The target was a PPC domain-containing protein from Gammaproteobacteria.

Target sequence: MNSKEMGSGPVLVVGYQAGSDCGGLSESNLSADKGNWLHYSVEVPAGMSSLQVNIAGGSGDADLYVREGSQPTLSSYDCRPWVDGNEESCSIDNPAATSWHISIYGYSDFSGVSLNAQWQP

Starting nanobody, numbered sequentially along the chain: QVQLVESGGGLVQAGGSLRLSCTASGRTSDLYVMAWFRQAPGKERDRVSAISLFHDNTWYHDSVKGRFTISRDNAKNTVYLQMNSLKPEDTAVYYCAAALEDGRLREEDVDYWGQGTQVTVSS

Computed backbone of the complex, before any changes:
């Protein structure tokens, strides 16, 4: 991860990725009981070619939800991988320059889950 | 308030194909997901495939990926399971299932079940 160009808007950089236009969110050791939510968001700058969101690791069954503009619900989302376990990803092509909400739902109790969200030009 | 009726089961030779249908009737506007489960003799009922009625999501158990295809016709409130390259291990009663919540549909989340249809794959 190198050479990046920051976009025109504010950049929230929780994790890392090369280039001034790259950015995202990184969380580790996440947990929740069945039926509970963890909610996050990122502000994606204009002109990005992708937003990549992944959860991985840990135990239990966490479900990833991604939604443009507002928090996901169980039935309202732009991406929810239908995969058992905690290895889930969403790839959004040409994401709108707005808030993107990223939520993790406890389909069963889960612990030790990592979240990485990254946009790139 | 929702009834699910399966059809299309039967006896088929290994390597053959079969298409199951499940039609929902009643108050179907609240359904988000339909799915197929199966139960082989002496085993627990297990998930086979699921399809979202609103989104582009499908899910397949690893043992059927590449061989089975789930599809839907919302105008007819019907989902289909196209089963190709059938194996004796696919022998089971196949159940249609539906849920009021979105998701890949675990057994505990099923709101409505069909009566089941027998699929027998002879060697």
């Amino acid at each position: 991860m190198n050479s990046k160009e920051m976009g025109s808007g504010p950049v929230l950089v929780v994790g890392y990725q090369a280039g001034s236009d790259c950015g995202g969110l990184s969380e580790s050791n996440l947990s929740a009981d069945k039926g509970n939510w963890l909610h996050y968001s990122v502000e994606v700058p204009a002109g990005m070619s992708s937003l990549q969101v992944n959860i991985a690791g840990g135990s239990g069954d966490a479900d990833l939800y991604v939604r443009e503009g507002s928090q996901p619900t169980l039935s309202s989302y732009d991406c929810r991988p239908w995969v058992d376990g905690n290895e889930e990803s969403c790839s959004i092509d040409n994401p709108a320059a707005t808030s993107w909400h990223i939520s993790i739902y406890g389909y069963s109790d889960f612990s030790g889950v990592s979240l990485n969200a990254q946009w790139q030009p | 308030q929702v009834q699910l009726v399966e059809s299309g089961g039967g006896l088929v030779q290994a390597g053959g194909s079969l298409r199951l249908s499940c039609t929902a009737s009643g108050r179907t506007s609240d359904l988000y997901v339909m799915a197929w489960f199966r139960q082989a003799p002496g085993k627990e009922r297990d998930r086979v495939s699921a399809i979202s009625l609103f989104h582009d999501n499908t899910w397949y158990h690893d043992s059927v990926k590449g061989r089975f295809t789930i599809s839907r016709d919302n105008a007819k409130n019907t989902v289909y399971l196209q089963m190709n390259s059938l194996k004796p291990e696919d022998t089971a009663v196949y159940y249609c299932a539906a849920a009021l919540e979105d998701g890949r549909l675990r057994e505990e989340d099923v709101d409505y079940w069909g009566q089941g249809t027998q699929v027998t794959v002879s060697s």

All structures and outcomes were computed predictions, and nothing was measured experimentally.

## Variant 1: N57E

N57E, in the binder's CDR2, sent computed binding sharply up. Asn57 had only rested against target Trp82. Glu57 kept that contact, hydrogen-bonded to target Tyr77 and formed a salt bridge with target Arg80. Placing a carboxylate beside that positive charge probably drove the gain. This variant became the current lead.

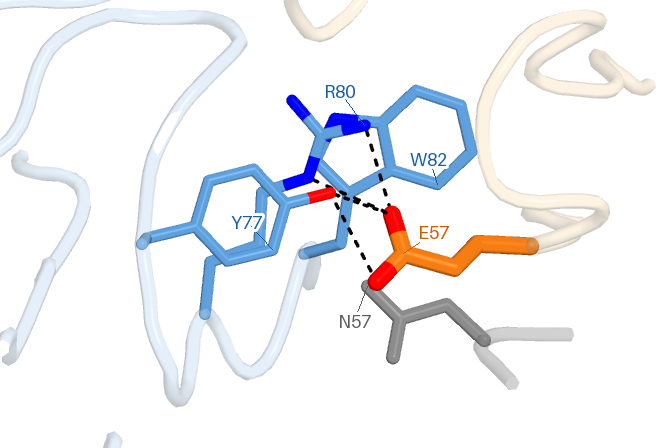
N57E beside target Tyr77, Arg80 and Trp82, with the old side chain gray, the new one orange and target residues blue. The close-ups each come from a single predicted structure, whose polar contacts are dashed; the text goes by what most predictions agree on, which may be fewer bonds.

## Variant 2: E57F/W59F/R106Y

E57F/W59F/R106Y ranked far lower than the current lead, and no reliable complex emerged. It removed the carboxylate facing target Arg80, the indole of Trp59 that lay against target Trp82 and Asp84, and the CDR3 arginine that hydrogen-bonded to target Tyr105. Any of these losses could have contributed.

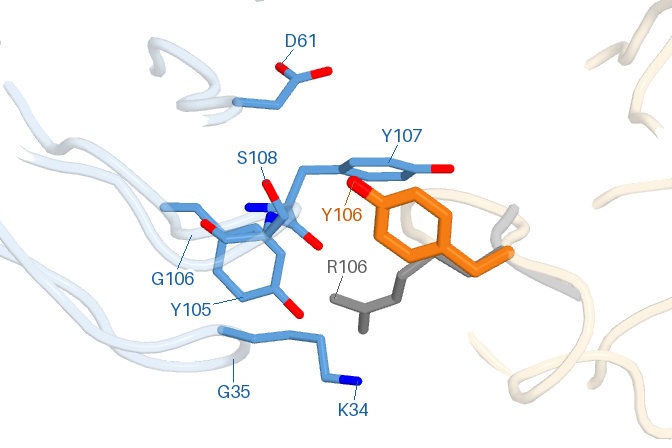
R106Y overlaid on the earlier pose, near target Lys34, Tyr105 and Tyr107.

## Variant 3: E57Y/D102F/R106I

E57Y/D102F/R106I was predicted to be very harmful, leaving the binder's placement uncertain. Binder Glu57 and Asp102, in CDR3, had both paired with target Arg80, so uncharged aromatics plausibly left it without a countercharge. Ile106 also lacked the arginine's hydrogen-bonding side chain.

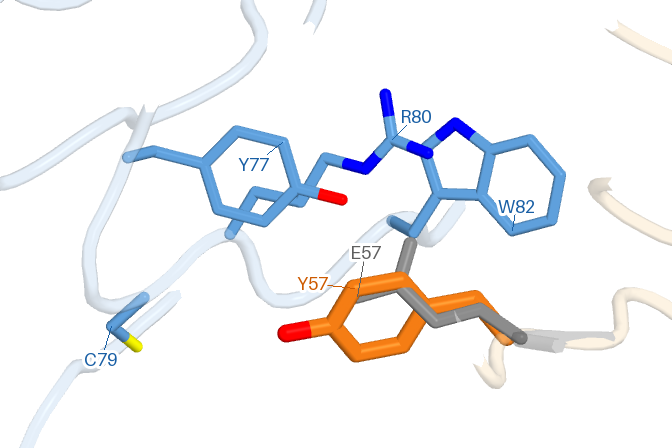
E57Y overlaid on the earlier pose, near target Tyr77, Arg80 and Trp82.

## Variant 4: Y32A/E57N/R106Y

With Y32A/E57N/R106Y, computed binding fell steeply and the docking became unreliable. Reverting position 57 presumably gave back the earlier gain. However, the variant also removed the CDR1 ring lying against target Ser75 and replaced Arg106 beside target Tyr107, so the blame could not be divided.

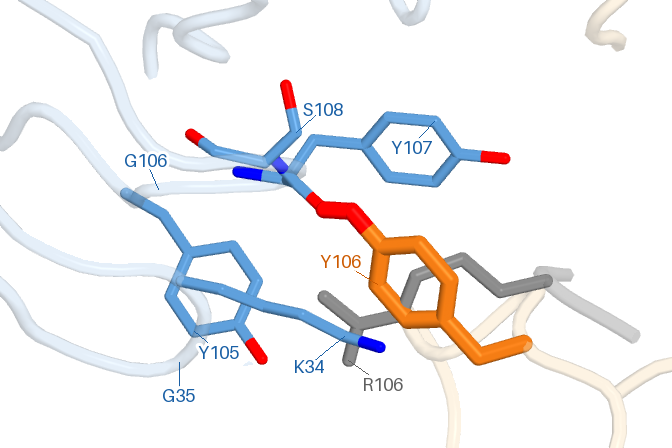
R106Y near target Lys34, Tyr105 and Tyr107.

## Variant 5: H55I/L105W

H55I/L105W was expected to reduce affinity greatly, and gave no dependable structure. His55, in CDR2, had hydrogen-bonded to target Tyr77 and the backbone of target Ser75, which an isoleucine side chain cannot do. Leu105, in CDR3, had only grazed target Tyr107, and tryptophan's bulk may have disturbed the loop.

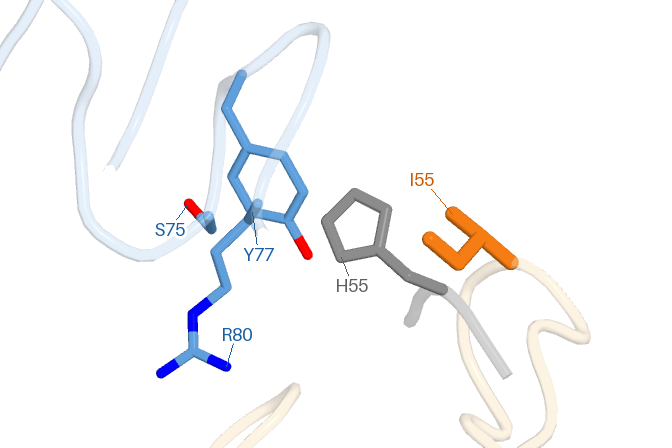
H55I near target Ser75, Tyr77 and Arg80.

## Variant 6: T58V/W59Y/R104D

T58V/W59Y/R104D ranked far below the current lead and could not be placed with confidence. Arg104, in CDR3, had formed salt bridges with target Asp61, Asp63 and Asp84, an acidic cluster likely to repel aspartate. The effects of the CDR2 substitutions near target Trp82 could not be separated out.

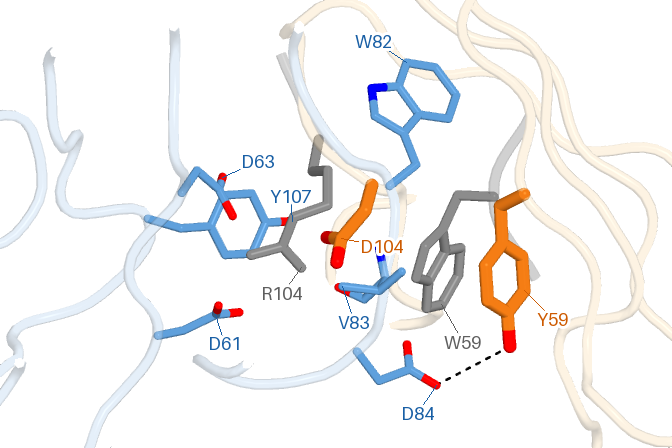
R104D and W59Y with target Asp61, Asp63, Trp82 and Asp84.

## Variant 7: H55F

On its own, H55F was predicted to be strongly harmful, with no trustworthy binding mode. Phenylalanine retained a ring but lacked histidine's nitrogens, suggesting that the hydrogen bonds to target Ser75 and Tyr77 mattered in this background, or that the larger ring fitted it poorly.

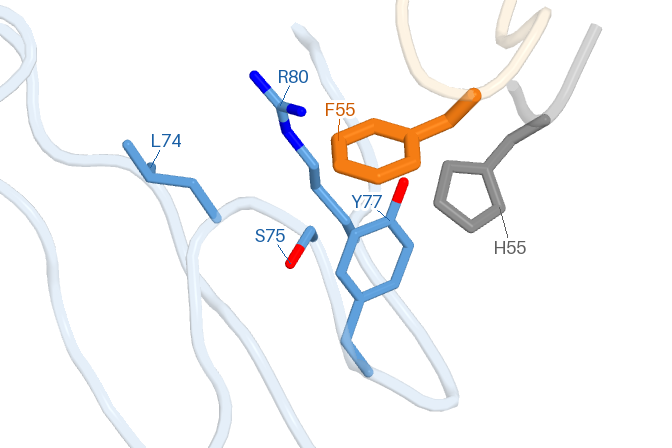
H55F near target Leu74, Ser75, Tyr77 and Arg80.

## Variant 8: S52N/E57P/D102Y

Computed binding dropped heavily for S52N/E57P/D102Y, and the interface was left undefined. The binder again lost its acidic partners for target Arg80. Proline may also have strained CDR2, while asparagine added bulk where the small Ser52 had sat against target Trp82.

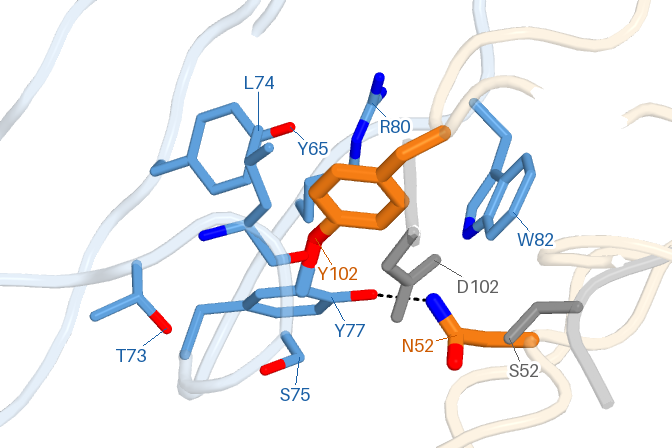
D102Y and S52N with target Leu74, Ser75, Arg80 and Trp82.

## Variant 9: F54N/G103L/R106L

F54N/G103L/R106L was expected to enhance affinity and became the current lead, retaining Glu57. Gly103 had made little contact, whereas Leu103 nestled against target Leu74 and Tyr105. Leu106 gave up the arginine's hydrogen bonds but stayed against target Tyr107, and position 54 still only brushed target Ser75. Binder Asp109 replaced Glu108 as the salt-bridge partner of target Lys34. Added hydrophobic packing was a plausible cause, although no substitution was tested alone.

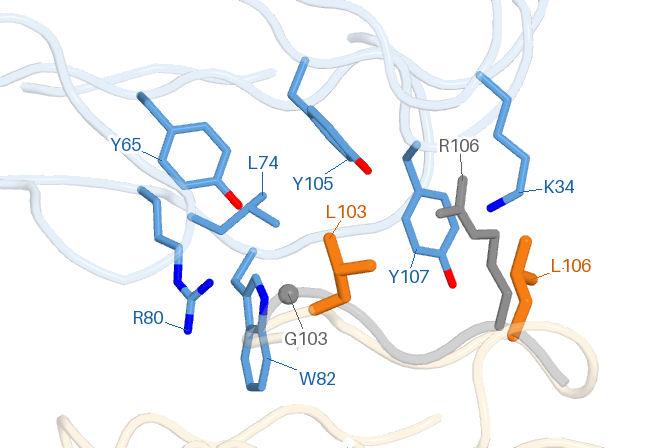
R106L and G103L with target Leu74, Tyr105 and Tyr107.

## Variant 10: E57D/L103G/R104S

E57D/L103G/R104S ranked much lower than the current lead, without a credible pose. Serine could not supply the charge that Arg104 had offered the target's aspartates, and glycine removed the new leucine packing. Asp57 remained acidic but may have been too short for target Arg80.

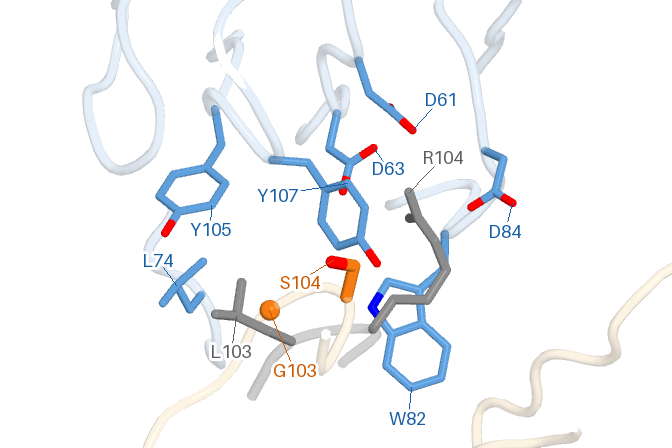
R104S and L103G overlaid on the earlier pose, with target Asp61, Asp63, Leu74, Asp84 and Tyr105.

## Variant 11: H55Q/L103W/R104M

A large loss of affinity was predicted for H55Q/L103W/R104M, whose orientation remained unresolved. Methionine kept much of arginine's length but none of its charge for the target's acidic cluster. Trp103 may have crowded target Leu74 and Tyr105, and Gln55 removed a ring beside target Tyr77.

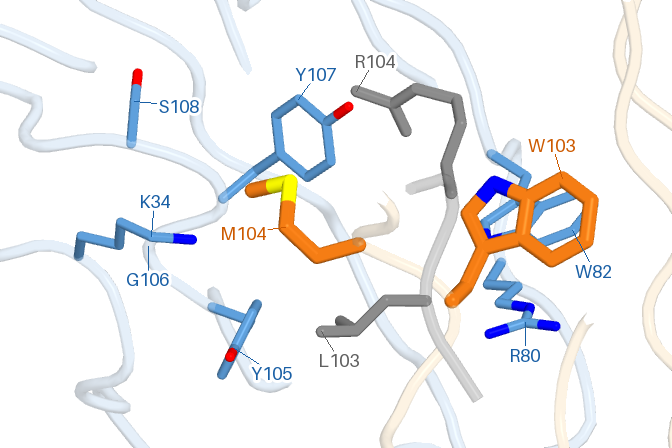
R104M and L103W overlaid on the earlier pose, with target Trp82, Tyr105 and Tyr107.

## Variant 12: N54T/R104K/D109G

N54T/R104K/D109G drove computed binding far down and yielded no reliable complex. Lysine preserved the positive charge, but perhaps could not span the target's aspartates as arginine's broad guanidinium had. That reading stayed tentative, because Asp109's salt bridge to target Lys34 was removed and the peripheral Asn54 changed too.

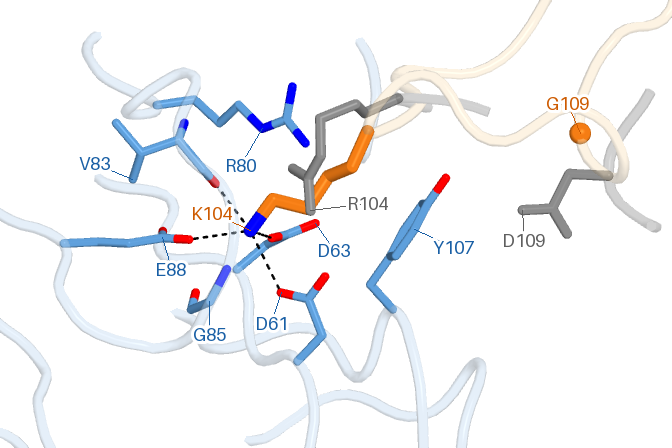
R104K and D109G with target Asp61, Asp63, Val83 and Tyr107.

## Variant 13: T58S/D102E/L103E

T58S/D102E/L103E was predicted to be severely harmful. Glu102 kept the salt bridge with target Arg80, and position 58 still only skimmed target Trp82. Glu103 stayed against target Leu74 but traded target Tyr105 for Tyr107. A charge on this hydrophobic patch was probably costly, though the contacts did not explain so large a drop.

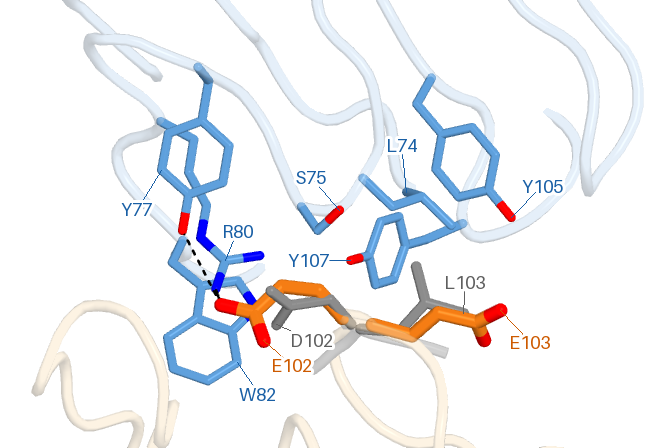
D102E and L103E with target Leu74, Arg80, Tyr105 and Tyr107.

## Variant 14: D102E

D102E alone ranked lower than the current lead, by less than the preceding combination. Its salt bridge and backbone hydrogen bond to target Arg80 survived, but its contact with target Leu74 disappeared, as did binder Tyr32's with target Ser75. The extra methylene apparently unsettled a close fit.

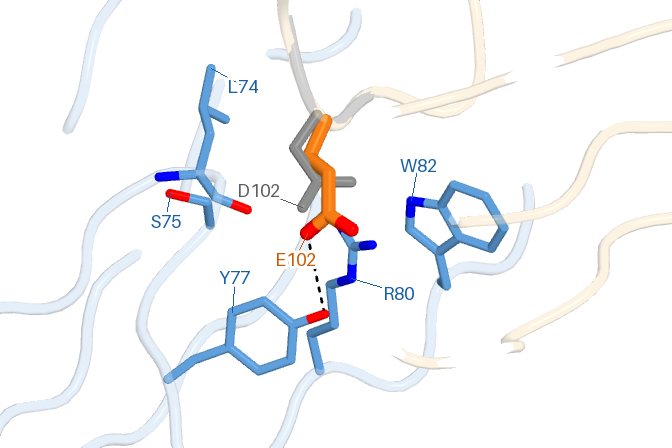
D102E near target Leu74, Ser75 and Arg80.

## Variant 15: R104S

R104S was expected to reduce affinity drastically, and the binder had no convincing placement. Besides pairing with the target's aspartates, Arg104 had lain against target Trp82, Val83 and Tyr107 and hydrogen-bonded to the Val83 backbone. This single substitution isolated its importance, which probably came from both charge and reach.

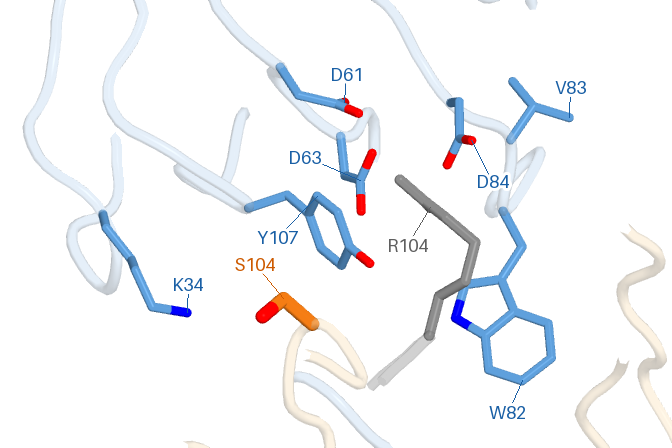
R104S overlaid on the earlier pose, with target Asp61, Asp63, Trp82 and Asp84.

## Variant 16: E108F

Computed binding went down with E108F, in CDR3. Glu108 had only lightly touched target Lys34, and Phe108 found no consistent partner. Binder Arg47 also lost its hydrogen bond to target Tyr107, and Asp102 its contact with target Leu74. Even a loosely placed acid may have helped by attracting the lysine.

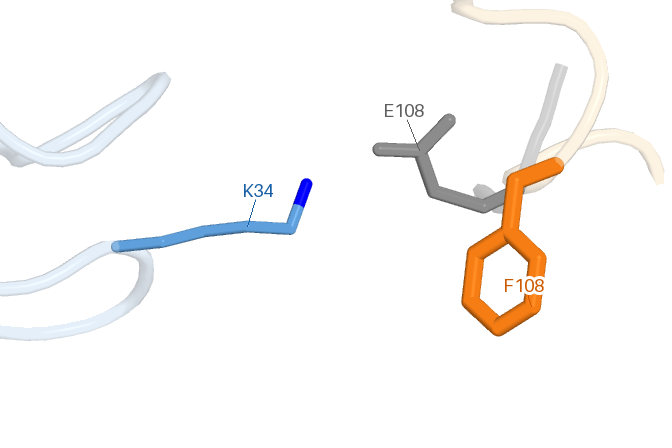
E108F near target Lys34.

## Variant 17: H55F/L105P

H55F/L105P was predicted to be helpful and became the current lead. Phe55 lost the hydrogen bond to target Ser75 and hardly met target Tyr77. Pro105, like the leucine, only grazed target Tyr107, while binder Glu108 regained its salt bridge with target Lys34.

The contacts at the substituted positions did not explain the gain, though proline may have stiffened CDR3 in a useful shape. Because H55F had fared badly in variant 7, its effect probably depended on Pro105 or on the substitutions inherited from variant 9.

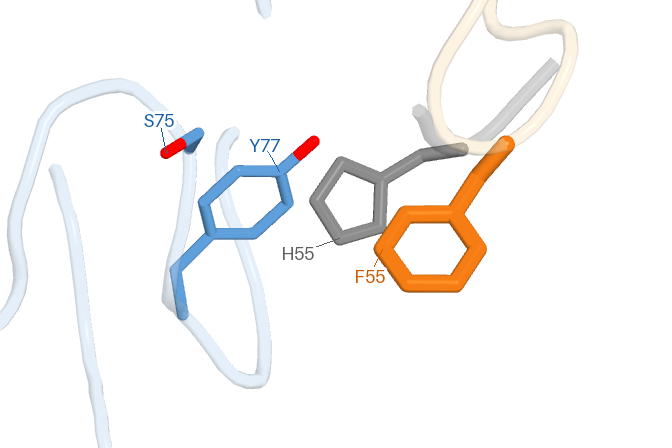
H55F near target Ser75 and Tyr77.

## Variant 18: E57L/D102N/E108D

E57L/D102N/E108D ranked far lower, with no dependable pose. Neutralizing positions 57 and 102 again removed the salt bridges to target Arg80, this time without aromatic bulk, which pointed to charge as a cause. The shorter Asp108 may also have struggled to reach target Lys34.

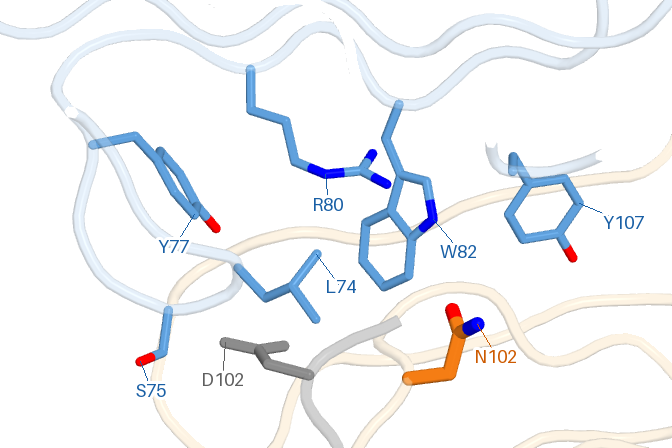
D102N near target Ser75, Tyr77 and Arg80.

## Final design

Variant 17 was the best overall and ranked far above the start, carrying F54N/H55F/N57E/G103L/L105P/R106L. Its interface was predicted with confidence.

Final sequence: QVQLVESGGGLVQAGGSLRLSCTASGRTSDLYVMAWFRQAPGKERDRVSAISLNFDETWYHDSVKGRFTISRDNAKNTVYLQMNSLKPEDTAVYYCAAALEDLRPLEEDVDYWGQGTQVTVSS

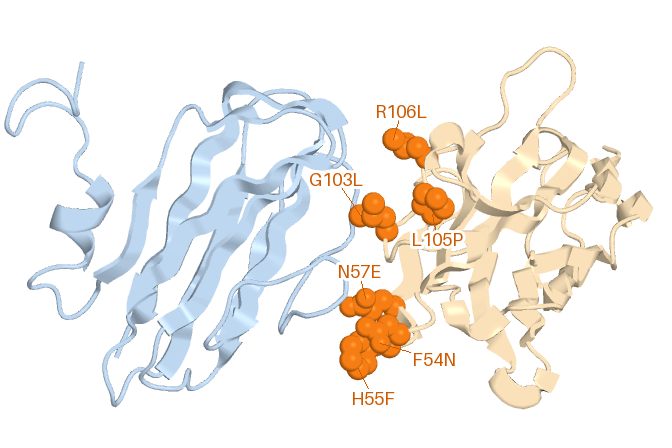
The final complex, with the target pale blue, the binder pale orange and side chains differing from the start as orange spheres.

The predictions favored a binder that matched the target's charges. Arg104 served the target cluster of Asp61, Asp63 and Asp84, with framework Arg47 also reaching Asp84. Target Arg80 was best met by glutamate at binder position 57 and the shorter aspartate at 102, and target Lys34 by acids at 108 and 109.

Around these pairs, the favored design covered the target's hydrophobic side chains. Binder Val33, Ser52 and Trp59 lay against target Trp82, Leu103 against target Leu74 and Tyr105, and Leu106 against target Tyr107. The leucines, Asn54, Phe55 and Pro105 were supported only in combinations.

The predictions argued against replacing binder Arg104, neutralizing the acids facing target Arg80, lengthening Asp102 or putting phenylalanine at 108. Less certainly, they also disfavored an acidic or very bulky residue at 103.